Side-chain changes in a nanobody against a rhodanese-like protein

The target is a rhodanese-like domain-containing protein from Eubacteriales, possibly just one domain of it: MFDLISISEAIKRSYDSEGLLVDVRSEEVFKKGHLPMAVNLPFEEIMNEKFDIEAIEKDFNIEKEQPVFLYCDTGSTSMLAAKKLDSVGIHAYSVVGGIMFYKGYLEKEKNDLWTMVRTS

The starting binder is a 117-residue nanobody: EVQLVESGGGLVQPGGSLRLSCVGSGRFFDYFDAGWYRQAPGQEPEFLARIFDDDDIFYADSVKGRFTISRDLAKSTVYLQMDYLKPEDTAVYYCNAANIETGEAAWGQGTQVTVSS

Computed backbone of the complex, before any changes:
């Protein structure tokens, strides 16, 4: 069964290189603001019938024993994703409450000129 | 847009019991996981329990043996039975759900539970 982790602990462990923060929200939502150091792996890709864990491990440079800390907005979607990843041998944690109550810094993707006009 | 309606919160004495309900429209919980969270003032949210679409259940250690999650798919309702309530259980309790295919999530508005002598 997958594990739970607080947002504070997930951030701390990611900063200390003890696991990888994974944002399971859509790419669009991710680009508008995500936890520092997080990579994006949308929920639909994780649940896809053709999900290829080996390709994902290579793409995100995940070591076999490295835990992943999955988060979404609320913690609900990430629990389902964590359950799926645990079933295929990944040490998965779900971040309790997602970023719903997170008041800290969110990193935004640097957009091209056309998309930067709509910031604020 | 998904909406969840919570009920069952209130004031209860220590050692008492309370049953929270969370109602979705139609056959909502055929397609959504459901869970319960709580938040006391000035604290991070605390996960309590979740029931998955395959009826697998996950409890936080803090409430195992005292709280029971269940659902009635025909009534599109998820329950949290809370027994042996303590003052430290005082919080706003939230129902939460996520679509098992798309990840779309919904929250209830929260219901206050106060455990006080």
């Amino acid at each position: 069964m997958f594990d739970l982790i607080s947002i504070s602990e997930a951030i701390k462990r990611s900063y200390d290189s003890e696991g990888l923060l994974v944002d399971v929200r859509s790419e669009e939502v991710f680009k508008k603001g995500h936890l520092p150091m997080a990579v994006n792996l949308p929920f639909e890709e994780i649940m896809n019938e053709k999900f290829d864990i080996e390709a994902i491990e290579k793409d995100f440079n995940i070591e076999k024993e490295q835990p992943v800390f999955l988060y979404c907005d609320t913690g609900s979607t990430s629990m389902l994703a964590a359950k799926k990843l645990d079933s295929v041998g990944i040490h998965a944690y779900s971040v309790v409450g997602g970023i719903m109550f997170y008041k800290g810094y969110l990193e935004k993707e640097k957009n091209d000129l056309w998309t930067m006009v709509r910031t604020s | 847009e998904v909406q969840l309606v919570e009920s069952g919160g209130g004031l209860v004495q220590p050692g008492g019991s309370l049953r929270l309900s969370c109602v979705g429209s139609g056959r909502f919980f055929d397609y959504f996981d459901a869970g319960w969270y709580r938040q006391a003032p000035g604290q991070e949210p605390e996960f309590l329990a979740r029931i998955f679409d395959d009826d697998d259940i996950f409890y936080a250690d803090s409430v195992k043996g005292r709280f029971t999650i269940s659902r009635d798919l025909a009534k599109s309702t998820v329950y949290l039975q809370m027994d042996y309530l303590k003052p430290e259980d005082t919080a706003v309790y939230y129902c939460n759900a996520a679509n098992i295919e798309t990840g779309e999530a919904a929250w209830g508005q929260g219901t206050q539970v106060t455990v006080s002598s």

Residues are numbered sequentially along each chain, without an antibody scheme. The structures are computed rather than measured, so every effect on binding is a prediction.

The site includes the target's helical residues Ser76, Thr77, Met79, Leu80 and Lys83, along with Phe2 and Leu4 near its N-terminus. At the start, the nanobody's CDR2 loop meets Phe2, Leu4 and much of the helical stretch, while CDR3 lies against Ser76 and Thr77. Framework residues extend the interface to the target's loop residues Thr74, Gly75 and Phe101.

What does F58L+I100V+T102G do to the starting design? It ranks better and becomes the best design so far. Binder Phe58 rested against target Phe2 and Leu4, whereas Leu58 only grazes Phe2, and positions 100 and 102 remain in light contact near target Phe43. Elsewhere, binder Arg50 gains a hydrogen bond to the target's Ser76 backbone and Asn96 gains one to Thr74, although Gly103 loses its bond to Thr77. Smaller side chains may let the loops settle differently, but no single change can take the credit.

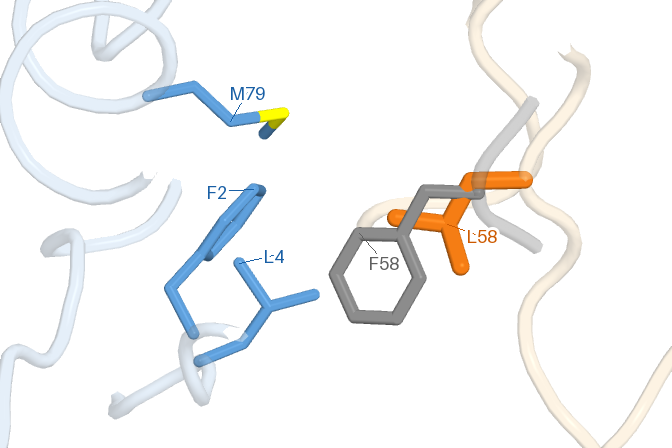
F58L is shown with the old side chain in gray, the new one in orange, and target Phe2, Leu4 and Met79 in blue. Only one of the repeated predictions is pictured each time, with dashes for its possible hydrogen bonds; some don't hold up in repeat predictions, and the text doesn't count them.

With those changes kept, how does R50G+F52Y+L58S fare? It ranks far worse and is dropped. Binder Arg50 had lain against target Ser76 and Met79, Phe52 against Phe2 and Lys83, and Leu58 lightly against Phe2. The variant cannot be placed reliably, so its contacts are unknown. Removing the arginine side chain plausibly leaves a gap, though either accompanying change could also hurt.

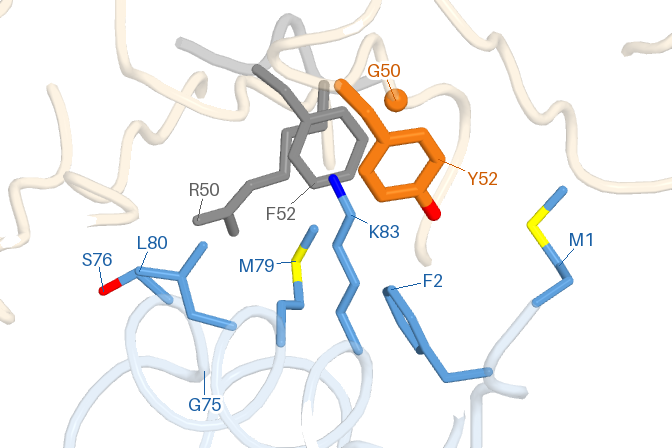
F52Y and R50G appear with target Phe2, Ser76, Met79 and Lys83.

What happens with F52E? The predicted loss is large. Glutamate could in principle pair with target Lys83, but no dependable binding pose emerges. The binder's Phe52 ring had touched both that lysine and target Phe2, which suggests that nonpolar contact matters more here than an opposite charge.

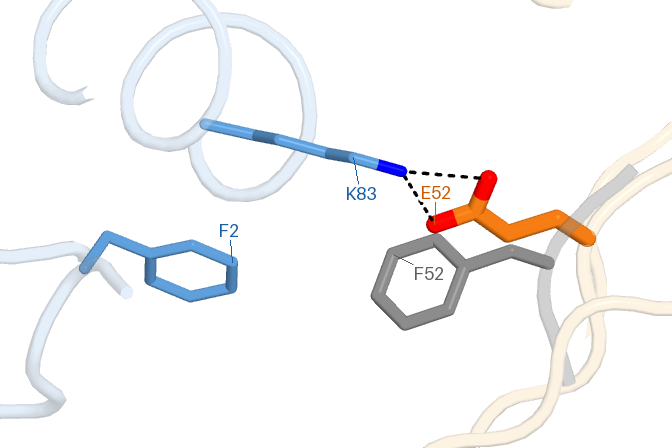
F52E is shown beside target Phe2 and Lys83.

How does R50Y compare with the best design so far? It is inferior by the score. Binder Arg50 hydrogen-bonds to the backbone of target Ser76 while lying along Met79. A rigid tyrosine probably cannot match that combination of reach and hydrogen bonding, although its own placement is too uncertain to confirm this.

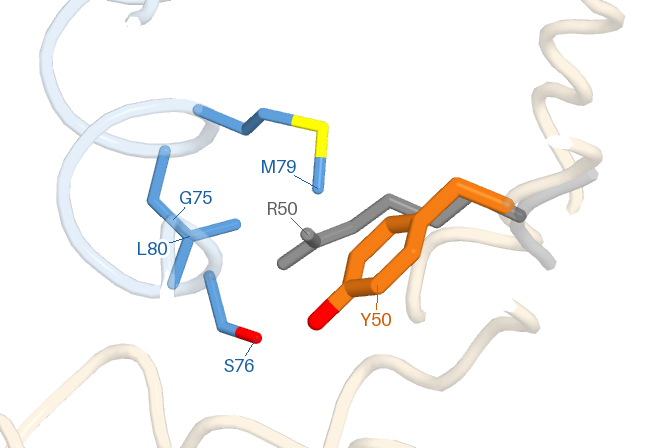
R50Y appears with target Gly75, Ser76, Met79 and Leu80.

What comes of A98V+V100L in CDR3? The modelled interface improves, and both changes are carried forward. Binder Val98 keeps alanine's contacts with target Ser76 and Thr77 and also reaches Leu80, while Leu100 only brushes Phe43, Met47 and Leu80. Binder Tyr37 gains a hydrogen bond to Ser76 and Phe52 gains contact with Met79, as some framework contacts disappear. Better filling of the space beside Leu80 is a reasonable explanation, but the two changes are not tested separately.

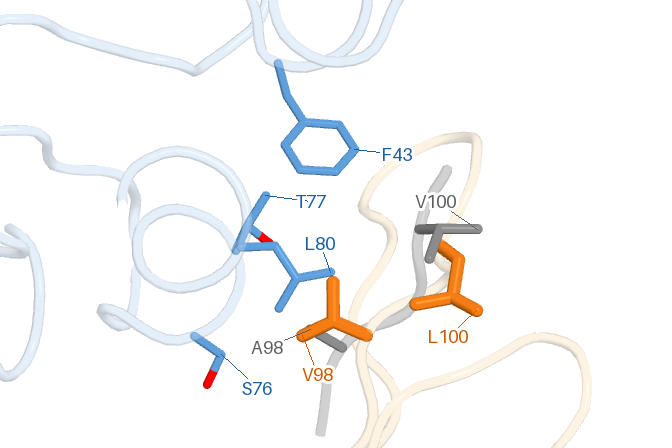
A98V and V100L are drawn with target Phe43, Ser76, Thr77 and Leu80.

Starting from that design, what does V98F do? It underperforms badly in silico. Binder Val98 sits directly against target Ser76, Thr77 and Leu80, and the phenylalanine version finds no convincing fit. The space that accepts alanine or valine is probably too tight for an aromatic ring.

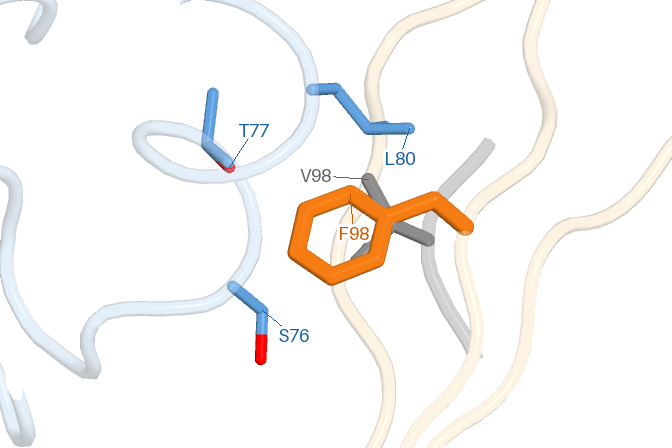
V98F is shown with target Ser76, Thr77 and Leu80.

How does F52W+D56K turn out? It brings a large predicted loss. In the best design so far, binder Phe52 touches target Phe2, Met79, Leu80 and Lys83, while Asp56 contacts Met1 and forms a salt bridge with Lys83. The variant's position is unresolved. Tryptophan may crowd the patch, and lysine would replace an attraction to Lys83 with repulsion, so either could be responsible.

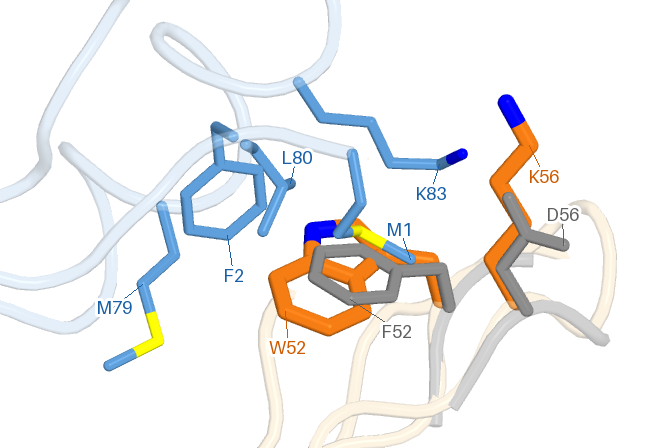
F52W and D56K are overlaid on the earlier design's pose, with target Met1, Phe2, Met79, Leu80 and Lys83.

What is the effect of G103N? The design ranks far worse. In the best design so far, the backbone of binder Gly103 again hydrogen-bonds to target Thr77, but asparagine leaves no trustworthy pose. Having no side chain, glycine may permit a close approach or a backbone shape that this bond requires.

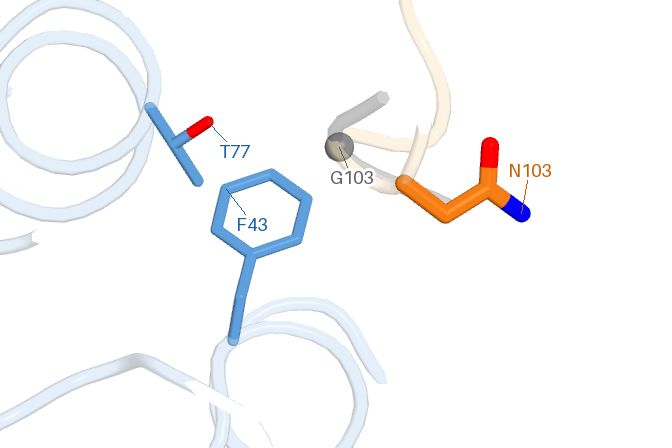
G103N appears beside target Phe43 and Thr77.

What about F52D+N96K? It is far inferior by the score. Aspartate puts a charge where the binder's ring met target Phe2, Met79 and Leu80, and a long lysine replaces binder Asn96, a hydrogen-bond partner of target Ser76. Both look disruptive, but without a reliable model of the complex this remains an inference.

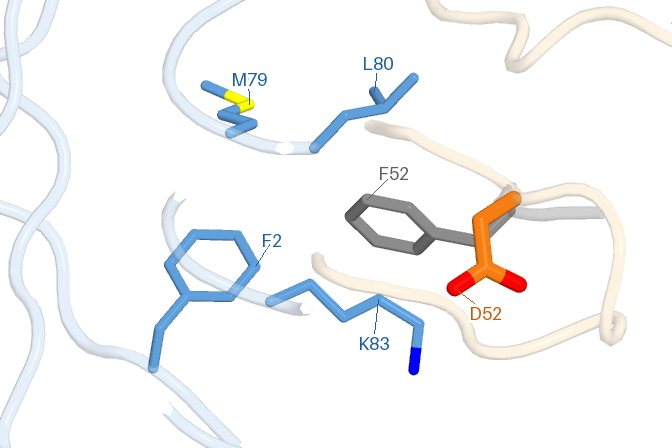
F52D is laid onto the earlier design's pose near target Phe2, Met79, Leu80 and Lys83.

How does F52Y do on its own? The modelled interface deteriorates sharply. Tyrosine adds only a hydroxyl to the binder's ring, yet the nanobody no longer has a well-defined position. The patch formed by target Phe2, Met79, Leu80 and Lys83 may offer that hydroxyl too little room or no suitable partner.

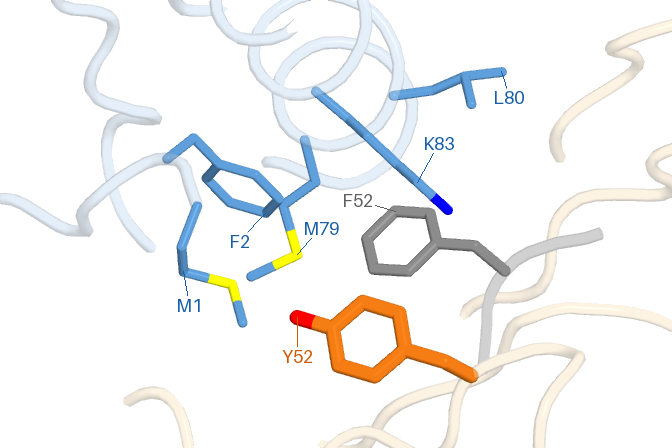
F52Y is drawn with target Met1, Phe2, Met79, Leu80 and Lys83.

Where does D33P+V98T land? It ranks far below the best design so far. Binder Asp33, in CDR1, and Val98 both lean on target Leu80, and the contacts of their replacements cannot be established. Proline might distort the backbone, while threonine keeps valine's shape but could bring a polar group up to the leucine.

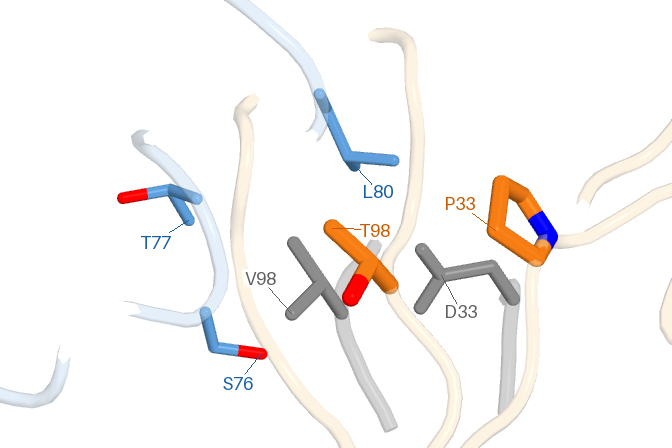
V98T and D33P appear with target Ser76, Thr77 and Leu80.

What follows from L100R+G102R+G103I? A large predicted loss results. Binder Leu100 and Gly102 only skim the target around Phe43, whereas Gly103 supplies the backbone bond to target Thr77. No credible pose is found for the variant. Given the result for G103N, losing that glycine is a likely cause, though the arginines may contribute.

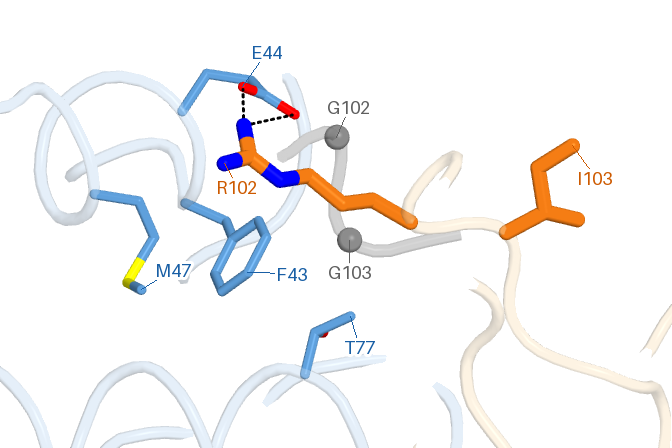
G102R and G103I are shown with target Phe43, Glu44, Met47 and Thr77.

How does the binder respond to F52L? It underperforms by a wide margin in silico. Leucine is nonpolar like phenylalanine, but gives no clear arrangement against target Phe2, Met79, Leu80 and Lys83. Hydrophobicity alone therefore seems insufficient, and the ring's size and flat shape probably matter too.

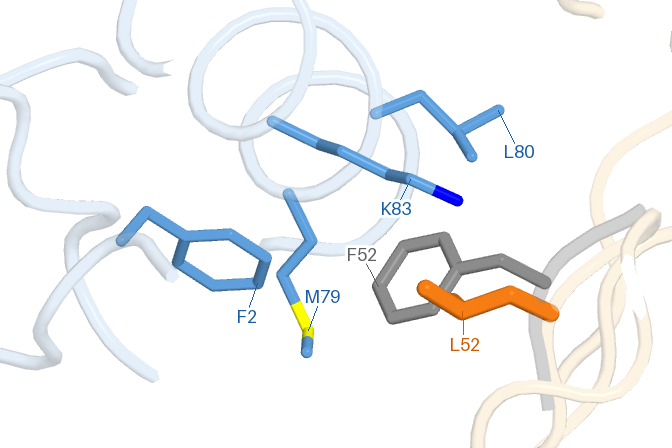
F52L is seen with target Phe2, Met79, Leu80 and Lys83.

What does D33E+E101M+G102I produce? The modelled interface deteriorates greatly. Binder Asp33 had rested on target Leu80, with Glu101 and Gly102 making only glancing contact with target Phe43 and Glu44. A longer side chain at 33 or a stiffer CDR3 might interfere, but the new pose is uncertain and the contacts do not identify a cause.

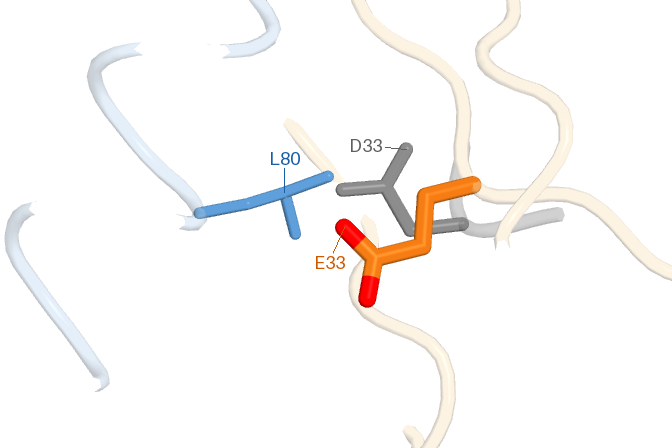
D33E is drawn beside target Leu80.

How does F52N+I57P perform? By the score, it is far inferior. Asparagine removes the binder's ring from the patch around target Phe2 and Met79. Binder Ile57 hardly reaches target Met1, but proline there could reshape CDR2. The variant has no reliable placement, and its result is consistent with the other replacements of Phe52.

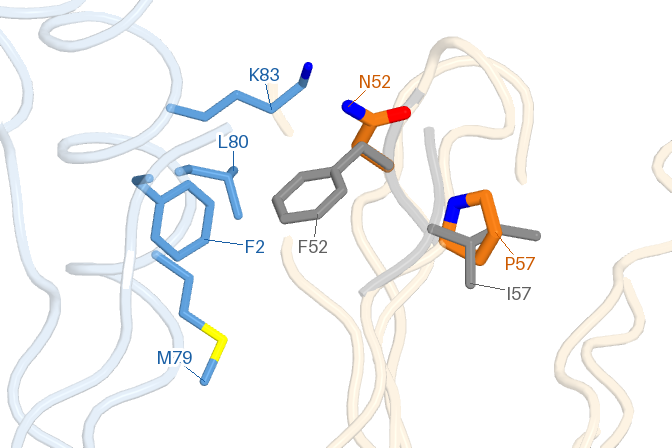
F52N and I57P are superimposed on the earlier design's pose, with target Phe2, Met79, Leu80 and Lys83.

What happens with L100I+G102R? It ranks about the same and is not adopted. Binder Ile100 brushes target Phe43, Met47 and Leu80 as leucine did, and Arg102 forms a new salt bridge with target Glu44. Such a pairing may add little at the rim, where water competes for both charges. Since arginine is tolerated here, the loss with L100R+G102R+G103I more likely comes from its other changes.

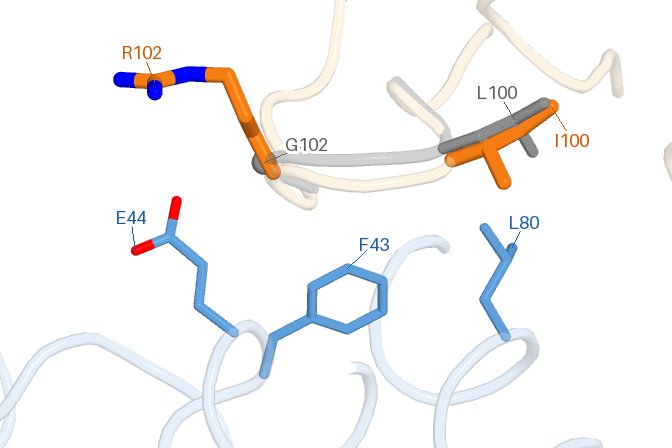
L100I and G102R appear with target Phe43, Glu44 and Leu80.

How does D33I+F52Y+L58V compare? It ranks far worse. In the best design so far, binder Asp33 meets target Leu80, and Leu58 now rests on Phe2 and Leu4, next to the Phe52 patch. The new contacts cannot be read with confidence. F52Y alone already causes a large predicted loss, so this design says little about the other two changes.

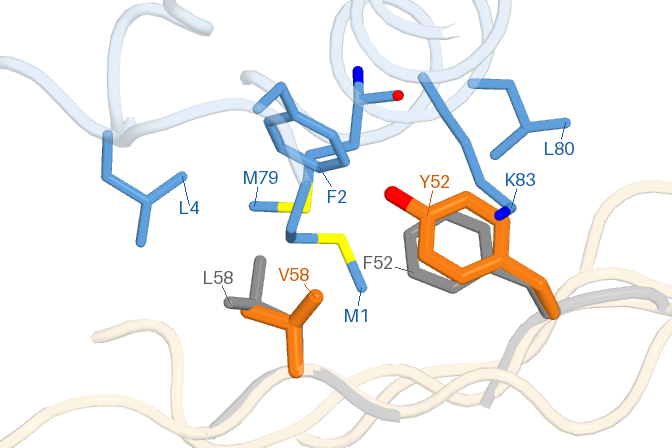
F52Y and L58V are placed on the earlier design's pose, with target Phe2, Leu4, Met79, Leu80 and Lys83.

What does A105E do in CDR3? It gives a large predicted gain and is kept. Binder Ala105 had no consistent contact with the target, while Glu105 both lies against target Thr74 and hydrogen-bonds to it. The longer side chain apparently spans a gap, offering a carboxylate to a polar loop residue. As the only change, it can be credited with the gain.

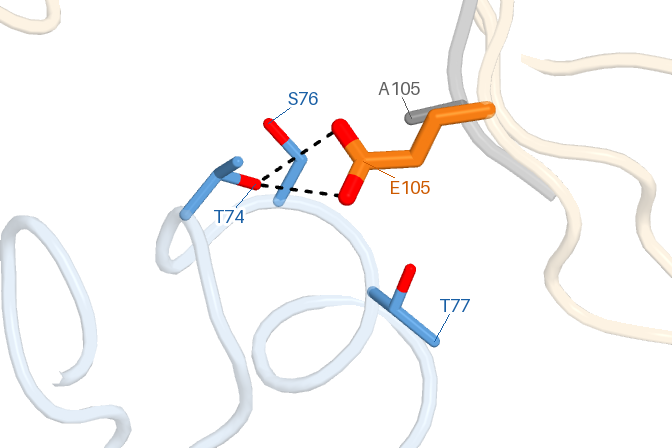
A105E is shown with target Thr74, Ser76 and Thr77.

The best design overall carries F58L+A98V+I100L+T102G+A105E, ranks far better than the start, and has a confidently predicted interface: EVQLVESGGGLVQPGGSLRLSCVGSGRFFDYFDAGWYRQAPGQEPEFLARIFDDDDILYADSVKGRFTISRDLAKSTVYLQMDYLKPEDTAVYYCNAVNLEGGEEAWGQGTQVTVSS

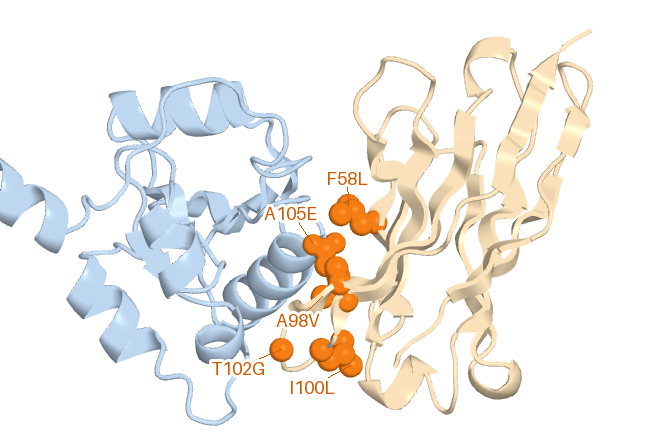
The whole final complex shows the target in pale blue and the binder in pale orange, with side chains that differ from the start as orange spheres.

What, then, does this target want from a binder? The predictions favor phenylalanine at binder position 52, against target Phe2, Met79, Leu80 and Lys83, with binder Asp54 and Asp56 nearby to pair with the lysine. Around target Ser76 and Thr77, they favor arginine at binder position 50, a compact nonpolar residue such as valine at 98, and glycine at 103. Glutamate at 105, reaching target Thr74, is the clearest single predicted improvement.

The favored design also keeps hydrogen bonds from binder Tyr37 and Asn96 to target Ser76, and contacts from binder Asp33, Pro45, Phe47, Leu58 and Trp107 to target Leu80, Phe101, Met79, Phe2 and Thr74, respectively, though none of these is tested alone. Binder positions 100 and 102 allow some variety, but a design with an added salt bridge there shows no predicted advantage. The predictions argue against replacing Phe52 even with tyrosine or leucine, putting an aromatic ring at 50 or 98, or adding a side chain at 103.